# A minibinder on the helical face of a response regulator receiver domain

A glycine, the one residue with no side chain, lay in the middle of this site, on a target helix otherwise set with aromatic, aliphatic and charged groups. The target was a response regulator receiver domain-containing protein from Bacteroidota, and the binder was a helical protein of 94 residues.

Target sequence: MVDLACIIDDDQIYVFGLRKLIDFHKYSKNLLVFKNGAEAIKYMKPLISTSEELPDVILLDINMPVMDGWQFLDEFVKIKPMIKKKITIYMVSSSIDQADIEKAKTYQEVSDFIVKPVKEADLAKILG

Starting binder sequence: GEEEEEEEIDREIFKEMRKIFREILFNEKFDEETLEKYKKIVEEMAKKTKNPKLKLLIKFFIEFLELVYKERKEGKKISPSSFEFFFLELLKAR

Predicted starting complex, target first:
């Protein structure tokens, strides 16, 4: 169980199911949800010195309107040096794209690439 | 025994939820009357279970029905994989 998990994903039906699965199994004490990277960055930037309000784990979708997952990562890398907590990011995608998998590996902050849907077994591994 | 009857009730509730789930998966247009019918069916069966985890899942299922109705009323197409996720991870988790 982590203290604060975060989902950045614009698919409302998928996010609904994922939130309920996390809550049902008690994989996280608290949960943040953002519909795009811009909302997530807007939340995180003023809190970079307040580590307890920042997530421990982020499930980051690639394809989103306004600011996609790659754009979020580029902004996150800029603020990460000022953050005093380890934040683990898992990239999620609805399809297997080797270019995306290889690109994800270039970000040291990304722990793994997961093909959607993120299943209960995946959640147990990354949050349990 | 009494425990076997309770498990049978719970299995019937899951069976009914899965039936409704499949009906909405294949019916891209369902109206408010159909939504209320599904909710009433599941709510009435929910009164029969003593399992607090199943009561919570039923609440989630009702919220899911409402969300699907709202998304389709707004003309949004819902990904089959998002439907499959809810079914496999929450309705089959038991």
């Amino acid at each position: 169980m982590v203290d604060l998990a975060c989902i950045i994903d614009d698919d409302q039906i998928y996010v609904f199911g994922l939130r309920k699965l996390i809550d049902f199994h008690k994989y996280s004490k608290n949960l943040l949800v953002f519909k795009n990277g811009a909302e997530a960055i807007k939340y995180m930037k003023p809190l970079i010195s307040t580590s307890e309000e920042l997530p421990d784990v982020i499930l980051l979708d690639i394809n989103m309107p306004v600011m996609d997952g790659w754009q979020f990562l580029d902004e996150f890398v800029k603020i990460k040096p000022m953050i005093k907590k380890k934040i683990t990011i898992y990239m999620v995608s609805s399809s297997i794209d080797q270019a995306d998998i290889e690109k994800a590996k270039t970000y040291q902050e990304v722990s793994d690439f997961i093909v959607k849907p993120v299943k209960e077994a995946d959640l147990a591994k990354i949050l349990g | 025994g009494e425990e076997e009857e309770e498990e049978e009730i719970d299995r019937e509730i899951f069976k009914e939820m899965r039936k409704i789930f499949r009906e909405i998966l294949f019916n891209e247009k369902f109206d408010e009357e159909t939504l209320e019918k599904y909710k009433k069916i599941v709510e009435e069966m929910a009164k029969k279970t003593k399992n607090p985890k199943l009561k919570l899942l039923i609440k989630f299922f009702i919220e899911f029905l409402e969300l699907v109705y709202k998304e389709r009323k707004e003309g949004k197409k819902i990904s089959p994989s998002s439907f499959e996720f809810f079914f496999l991870e929450l309705l089959k988790a038991r």

Every structure and outcome described here was computed, and none was confirmed by experiment.

The glycine was target Gly17. Its helix ran from Gln12 and Ile13 at one end of the site to Asp23 and Phe24 at the other. Binder helix 3 lay along target Ile13, Phe16, Lys20 and Phe24, while binder helix 4 covered Tyr14, Gly17, Leu21 and nearby Pro117.

## The central contacts of helices 3 and 4

Step 1 made the substitutions S82F/F85V/E89H. Binder Ser82 had hydrogen-bonded to target Asp11 and touched Ile13 and Tyr14. Binder Phe85 had covered target Tyr14, Gly17, Leu18, Leu21 and Pro117, and binder Glu89 had met target Leu21, Lys119 and the backbone of Glu120. The variant was predicted to bind far less avidly than the starting design and was dropped. It could not be placed reliably on the target, so its contacts were unknown. Losing both a hydrogen bond and a broad aromatic contact was a plausible cause, though no single substitution could be blamed.

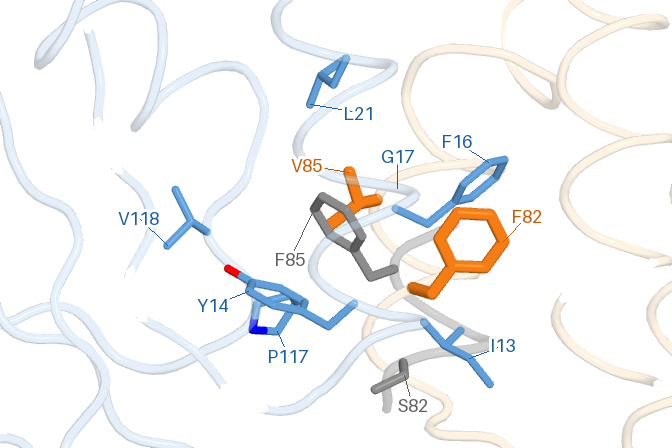
Binder substitutions F85V and S82F near target Ile13, Tyr14, Gly17 and Pro117, with old side chains in gray, new ones in orange and target residues in blue. The close-ups each come from a single predicted structure, whose polar contacts are dashed; the text goes by what most predictions agree on, which may be fewer bonds.

Step 2 introduced L67K/S79T. Binder Leu67 had rested on target Ile13 and Phe16, while binder Ser79 had only grazed target Asp11. In the model the complex formed far less readily, and the starting design was retained. Again no dependable arrangement emerged. A charged lysine against two hydrophobic side chains seemed the likelier problem, but the two substitutions were not tested apart.

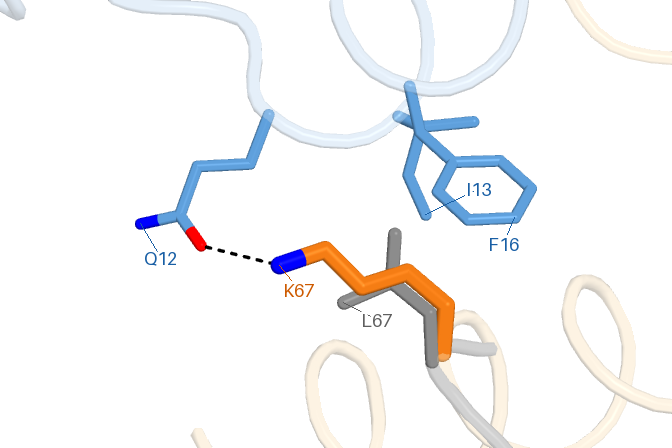
Binder substitution L67K beside target Gln12, Ile13 and Phe16.

## The ends of helix 3 and outlying helix 1

Step 3 combined N51D/E71L. Binder Asn51 had made no lasting contact with the target, and binder Glu71 had lain against target Gln12 and Ile13. Predicted affinity increased, and the variant became the best design so far. Binder Asp51 stayed clear of the target, Leu71 kept the glutamate's partners, and binder Phe64 now reached target Ile13. Removing a negative charge from beside a hydrophobic residue and the acidic target Asp11 may have helped, although a contribution from N51D could not be excluded.

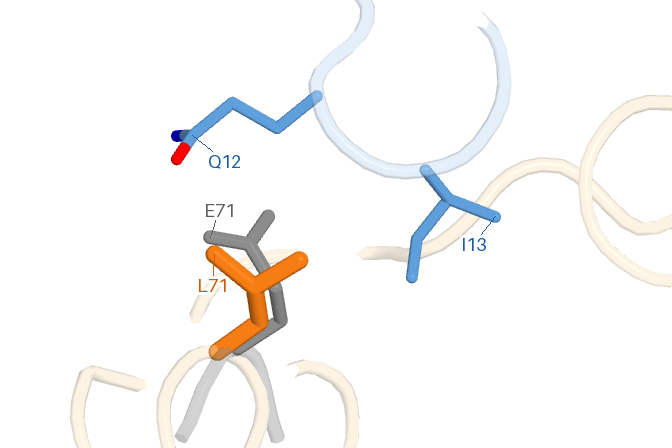
Binder substitution E71L next to target Gln12 and Ile13.

Step 4 tested F60Y, where binder Phe60 had packed against target Lys20 and Phe24. The prediction classed the substitution as affinity-enhancing, and it was carried forward. Tyrosine preserved both contacts and added a hydrogen bond to target Asp23. Its hydroxyl probably suited this boundary between hydrophobic and charged surface. The bond did not persist in later models, however, so it was an uncertain explanation.

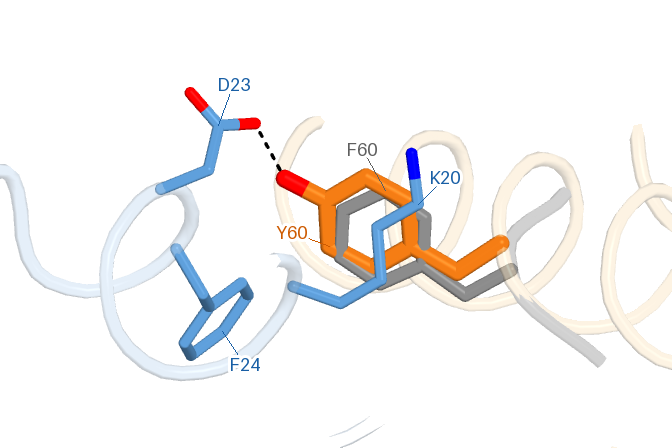
Binder substitution F60Y among target Lys20, Asp23 and Phe24.

Step 5 made K15A in binder helix 1, where Lys15 had had no regular partner on the target. The variant was expected to bind about as well as the best design so far and was not adopted. Alanine made no contact either, as suited a position outside the interface.

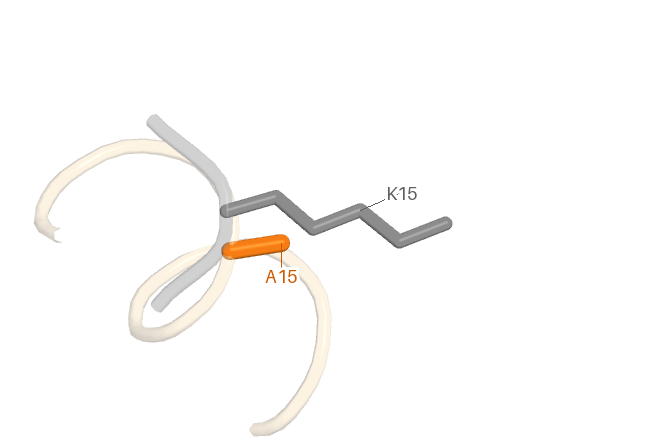
Binder substitution K15A, with no target residue near enough to be drawn.

## Along the target helix, from Ile13 to Phe24

Step 6 brought together E63Q/I78F/S82V. Binder Glu63 had touched target Phe16 and formed a salt bridge with Lys20. Binder Ile78 had leaned on target Ile13, and binder Ser82 had bonded to target Asp11 beside Ile13 and Tyr14. The modelled complex formed far less readily, and the variant was discarded.

Binder Gln63 stayed on target Phe16 but offered Lys20 only a hydrogen bond. Binder Phe78 still met target Ile13, whereas Val82 retained only target Tyr14. Binder Phe85 left target Tyr14, Gly17 and Leu18 for Lys119, and binder Phe86 moved onto target Tyr14 and Gly17. This suggested that helix 4 had shifted, although the weakened charge pairing or the bulkier residue 78 could also have mattered.

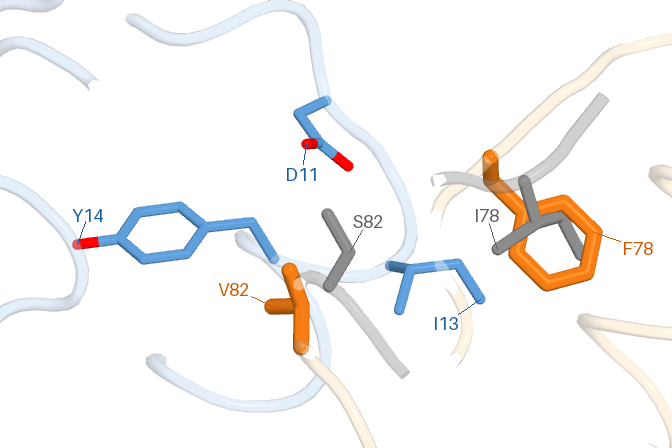
Binder substitutions S82V and I78F near target Asp11, Ile13 and Tyr14.

Step 7 tried F85A alone. Binder Phe85 had spanned target Tyr14, Gly17, Leu18 and Pro117. Computed affinity decreased relative to the best design so far, and the phenylalanine stayed. Alanine reached only target Pro117, while binder Phe86 picked up target Gly17. A glycine leaves a hollow on a helix surface, and a methyl group was probably too small to fill it.

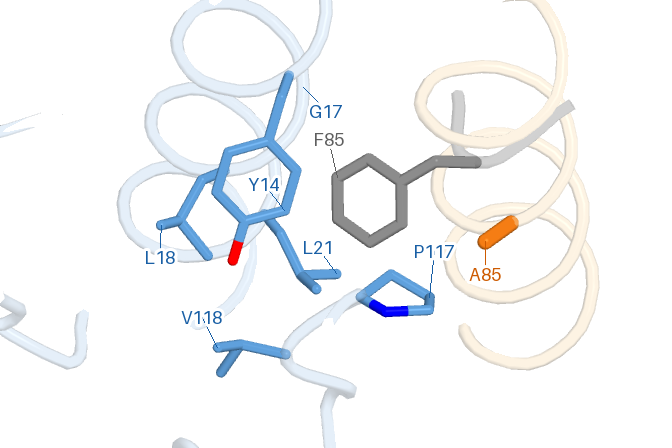
Binder substitution F85A facing target Tyr14, Gly17, Leu18 and Pro117.

Step 8 paired K15A/A93M. Neither Lys15 nor Ala93 of the binder had consistently touched the target. The pair was predicted to be affinity-enhancing, and both substitutions were kept. Binder Met93 reached target Leu21 and Phe24, while Ala15 remained out of contact. Because K15A alone had been neutral, the methionine probably supplied the gain by extending the hydrophobic interface. This came even though binder Glu89 let go of target Lys119 and the Glu120 backbone, and binder Leu90 lost target Lys20.

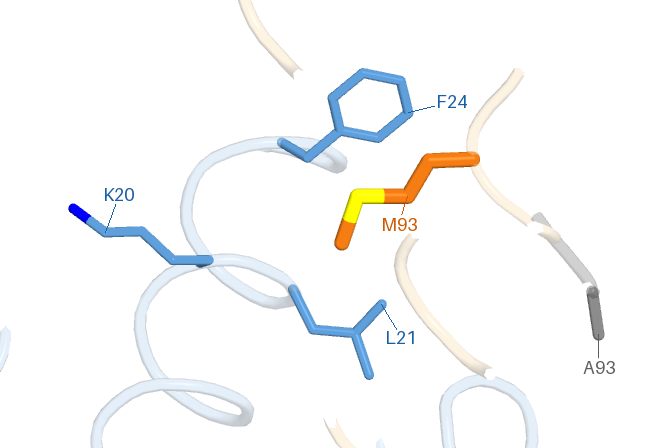
Binder substitution A93M by target Lys20, Leu21 and Phe24, with the old binder laid onto the new pose.

Step 9 applied L67A/L71F/E89I. In the binder, Leu67 had covered target Ile13 and Phe16, Leu71 had met target Gln12 and Ile13, and Glu89 had touched target Leu21. The variant was predicted to bind far less avidly than the best design so far and was set aside. Binder Ala67 lost target Phe16 and scarcely reached Ile13. Binder Phe71 kept the same partners, Ile89 added target Gly17, and Leu57 came off target Phe24. A gap at position 67 would fit with step 2, but neither step changed that residue alone.

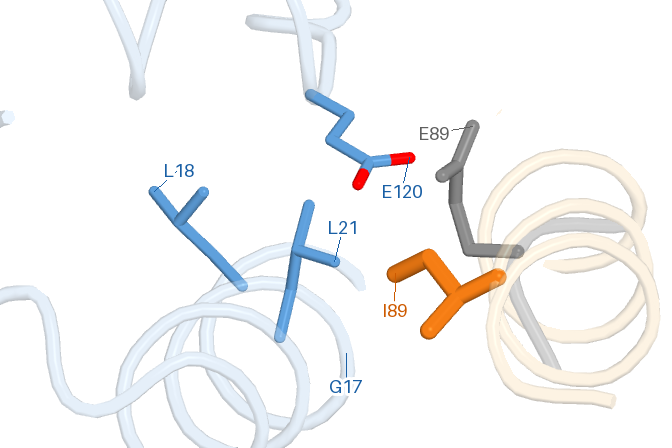
Binder substitution E89I near target Gly17, Leu18, Leu21 and Glu120.

## The rim at Ile13 and Phe24

Step 10 made I78L in the binder loop between helices 3 and 4, where Ile78 had packed against target Ile13. The complex was predicted to form more readily, and this became the best design so far. Leucine only brushed target Ile13 in this model, so the contacts did not explain the improvement.

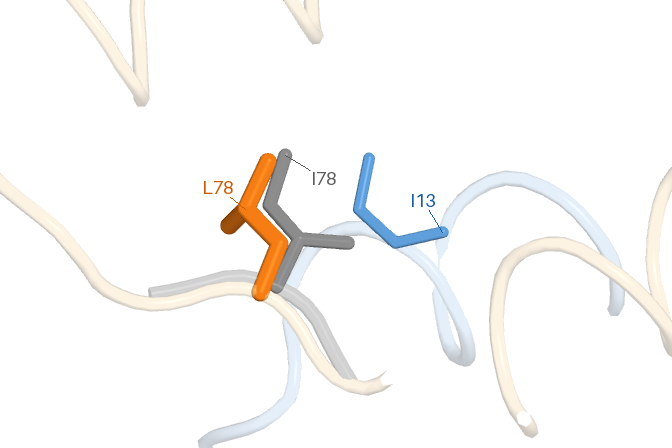
Binder substitution I78L beside target Ile13.

Step 11 joined K53V/Y60W. Binder Lys53 had lain on target Phe24, and binder Tyr60 on target Lys20 and Phe24. Predicted affinity fell, and neither substitution was retained. Binder Trp60 kept both partners, but Val53 no longer held target Phe24, and binder Leu57 lost it too. Valine may have been too short to replace the lysine's hydrocarbon stem, or the larger ring may have crowded its neighbours.

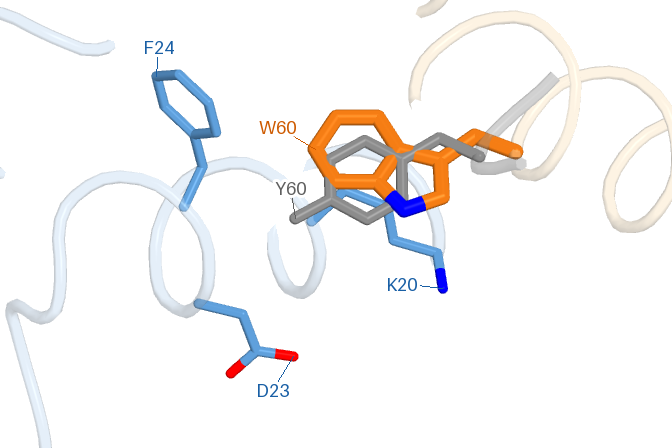
Binder substitution Y60W among target Lys20, Asp23 and Phe24.

## Asp11 and the surface over Gly17

Step 12 tested F85W, replacing the binder ring that sat over target Tyr14, Gly17, Leu18 and Pro117. The prediction was affinity-neutral, so Phe85 remained. Tryptophan held those contacts and added target Leu21, while binder Phe86 touched target Gly17. The hollow apparently had room for a larger aromatic group but gave no extra reward for it.

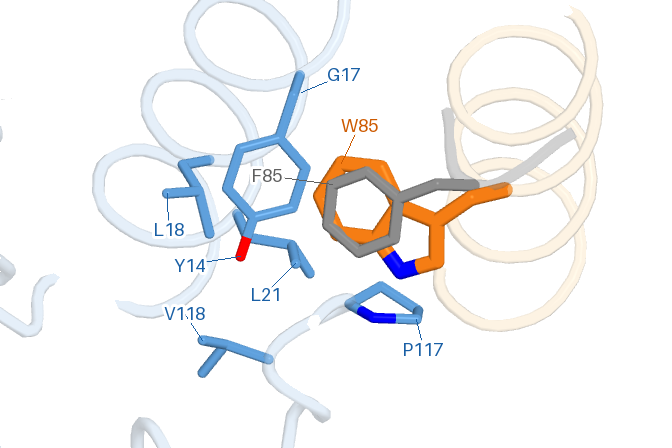
Binder substitution F85W over target Tyr14, Gly17, Leu18, Leu21 and Pro117.

Step 13 combined S82I/F85W. Binder Ser82 had bonded to target Asp11 and touched Ile13 and Tyr14, with binder Phe85 lying over target Gly17 and its neighbours. The variant was expected to bind about as well as the best design so far, which stayed in place. Binder Ile82 kept target Ile13 and Tyr14 but could not bond to Asp11. Binder Trp85 held all the phenylalanine's contacts, and Phe86 again gained target Gly17. The hydrogen bond therefore seemed dispensable in this setting.

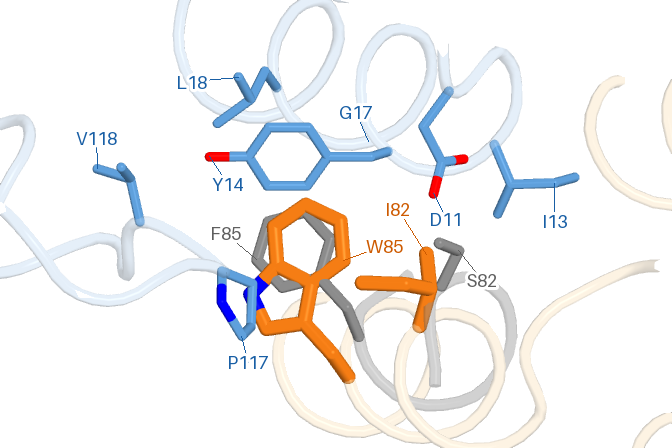
Binder substitutions F85W and S82I near target Asp11, Ile13, Tyr14, Gly17 and Pro117.

Step 14 made S82I alone, replacing the same binder serine beside target Asp11, Ile13 and Tyr14. The modelled complex formed far less readily, and the serine was kept. Binder Ile82 again touched target Ile13 and Tyr14, but this time binder Phe85 slipped from target Tyr14, Gly17 and Leu18 toward Lys119. Binder Phe83 settled on target Ile13, and Phe86 on target Gly17.

Phe85 had moved in the same way with Val82 in step 6. The small, hydrogen-bonding serine probably positioned helix 4 so that Phe85 could reach the hollow. The larger tryptophan of step 13 apparently reached it even without that help.

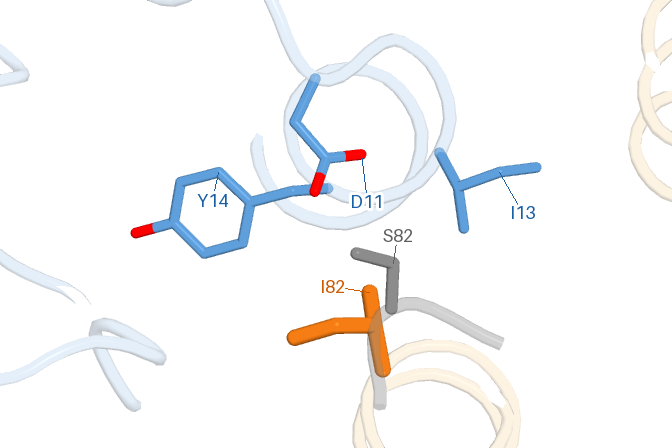
Binder substitution S82I beside target Asp11, Ile13 and Tyr14.

## The periphery near Gln12 and Ile13

Step 15 introduced K59Q/F83M/L91T. Binder Phe83 had made only glancing contact with target Ile13, and binder Lys59 and Leu91 had had no stable target partners. Computed affinity increased, and all three substitutions were carried forward. Binder Met83 was just as marginal, while Gln59 and Thr91 stayed off the target. The contacts offered no explanation, and the gain could not be assigned to one substitution.

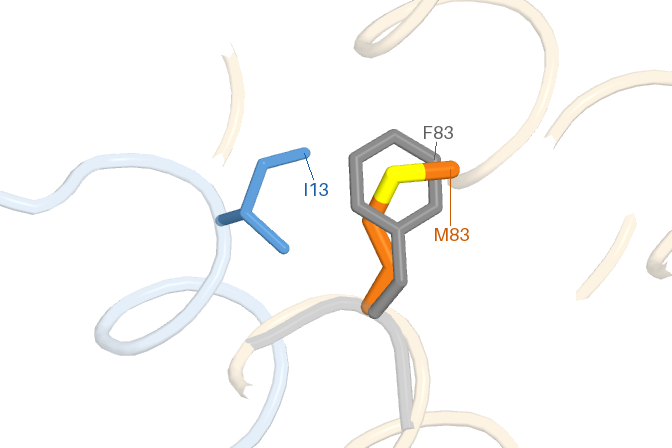
Binder substitution F83M near target Ile13.

Step 16 tested L71H, where binder Leu71 had rested against target Gln12 and Ile13. The substitution was predicted to be affinity-neutral and was not adopted. Histidine kept both contacts, although binder Phe64 lost target Ile13. This edge position therefore seemed to accept a polar ring as readily as an aliphatic side chain.

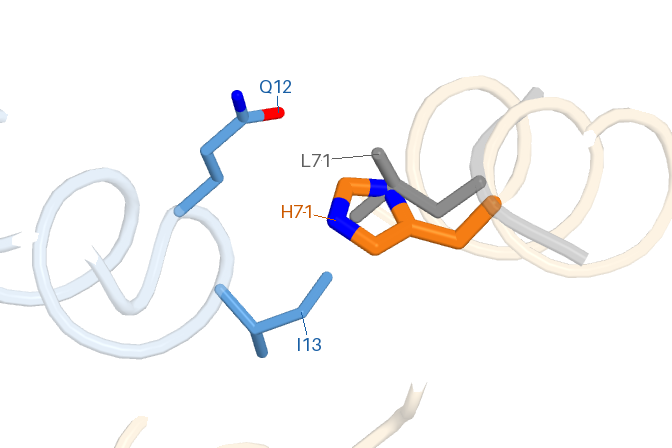
Binder substitution L71H next to target Gln12 and Ile13.

## The whole interface

The best design overall came from step 15 and carried K15A/N51D/K59Q/F60Y/E71L/I78L/F83M/L91T/A93M. It was predicted to bind far more strongly than the starting design, with a confidently modelled interface.

Final binder sequence: GEEEEEEEIDREIFAEMRKIFREILFNEKFDEETLEKYKKIVEEMAKKTKDPKLKLLIQYFIEFLELVYKLRKEGKKLSPSSMEFFFLELTKMR

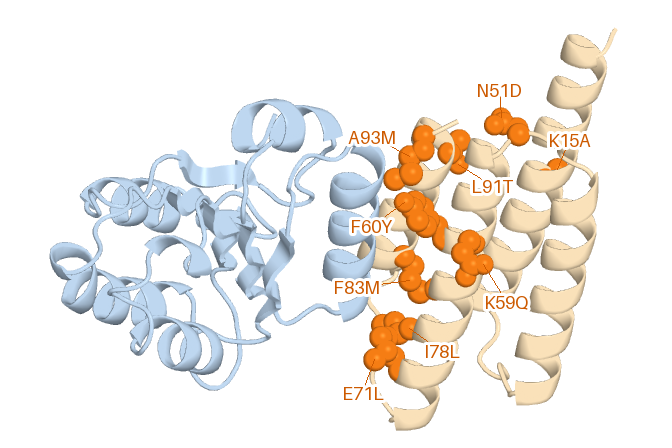
The whole final complex, with the target in pale blue, the binder in pale orange and the side chains that differ from the start as orange spheres.

The predictions favored a large aromatic residue at binder position 85, covering target Gly17 between Tyr14, Leu18 and Pro117. Phenylalanine and tryptophan both served, whereas alanine did not. Binder position 82 was best left as a serine bonded to target Asp11, since isoleucine was tolerated there only alongside Trp85.

Toward target Leu21 and Phe24, the models favored a long hydrophobic side chain such as methionine at binder position 93, and tyrosine over phenylalanine at 60. Around target Ile13 they preferred leucine at binder position 78 and accepted leucine or histidine at 71, where the original glutamate appeared less suitable. The best design also kept binder Phe64, Leu67 and Phe86 on target Phe16, binder Glu63 paired with target Lys20, and binder Lys53, Leu56 and Leu57 against target Phe24.

The main thing to avoid, in these predictions, was shrinking binder residue 85 or displacing it from target Gly17. Charging or shortening binder Leu67, neutralizing Glu63 and shortening Lys53 also accompanied predicted losses, though only ever in combination with other substitutions.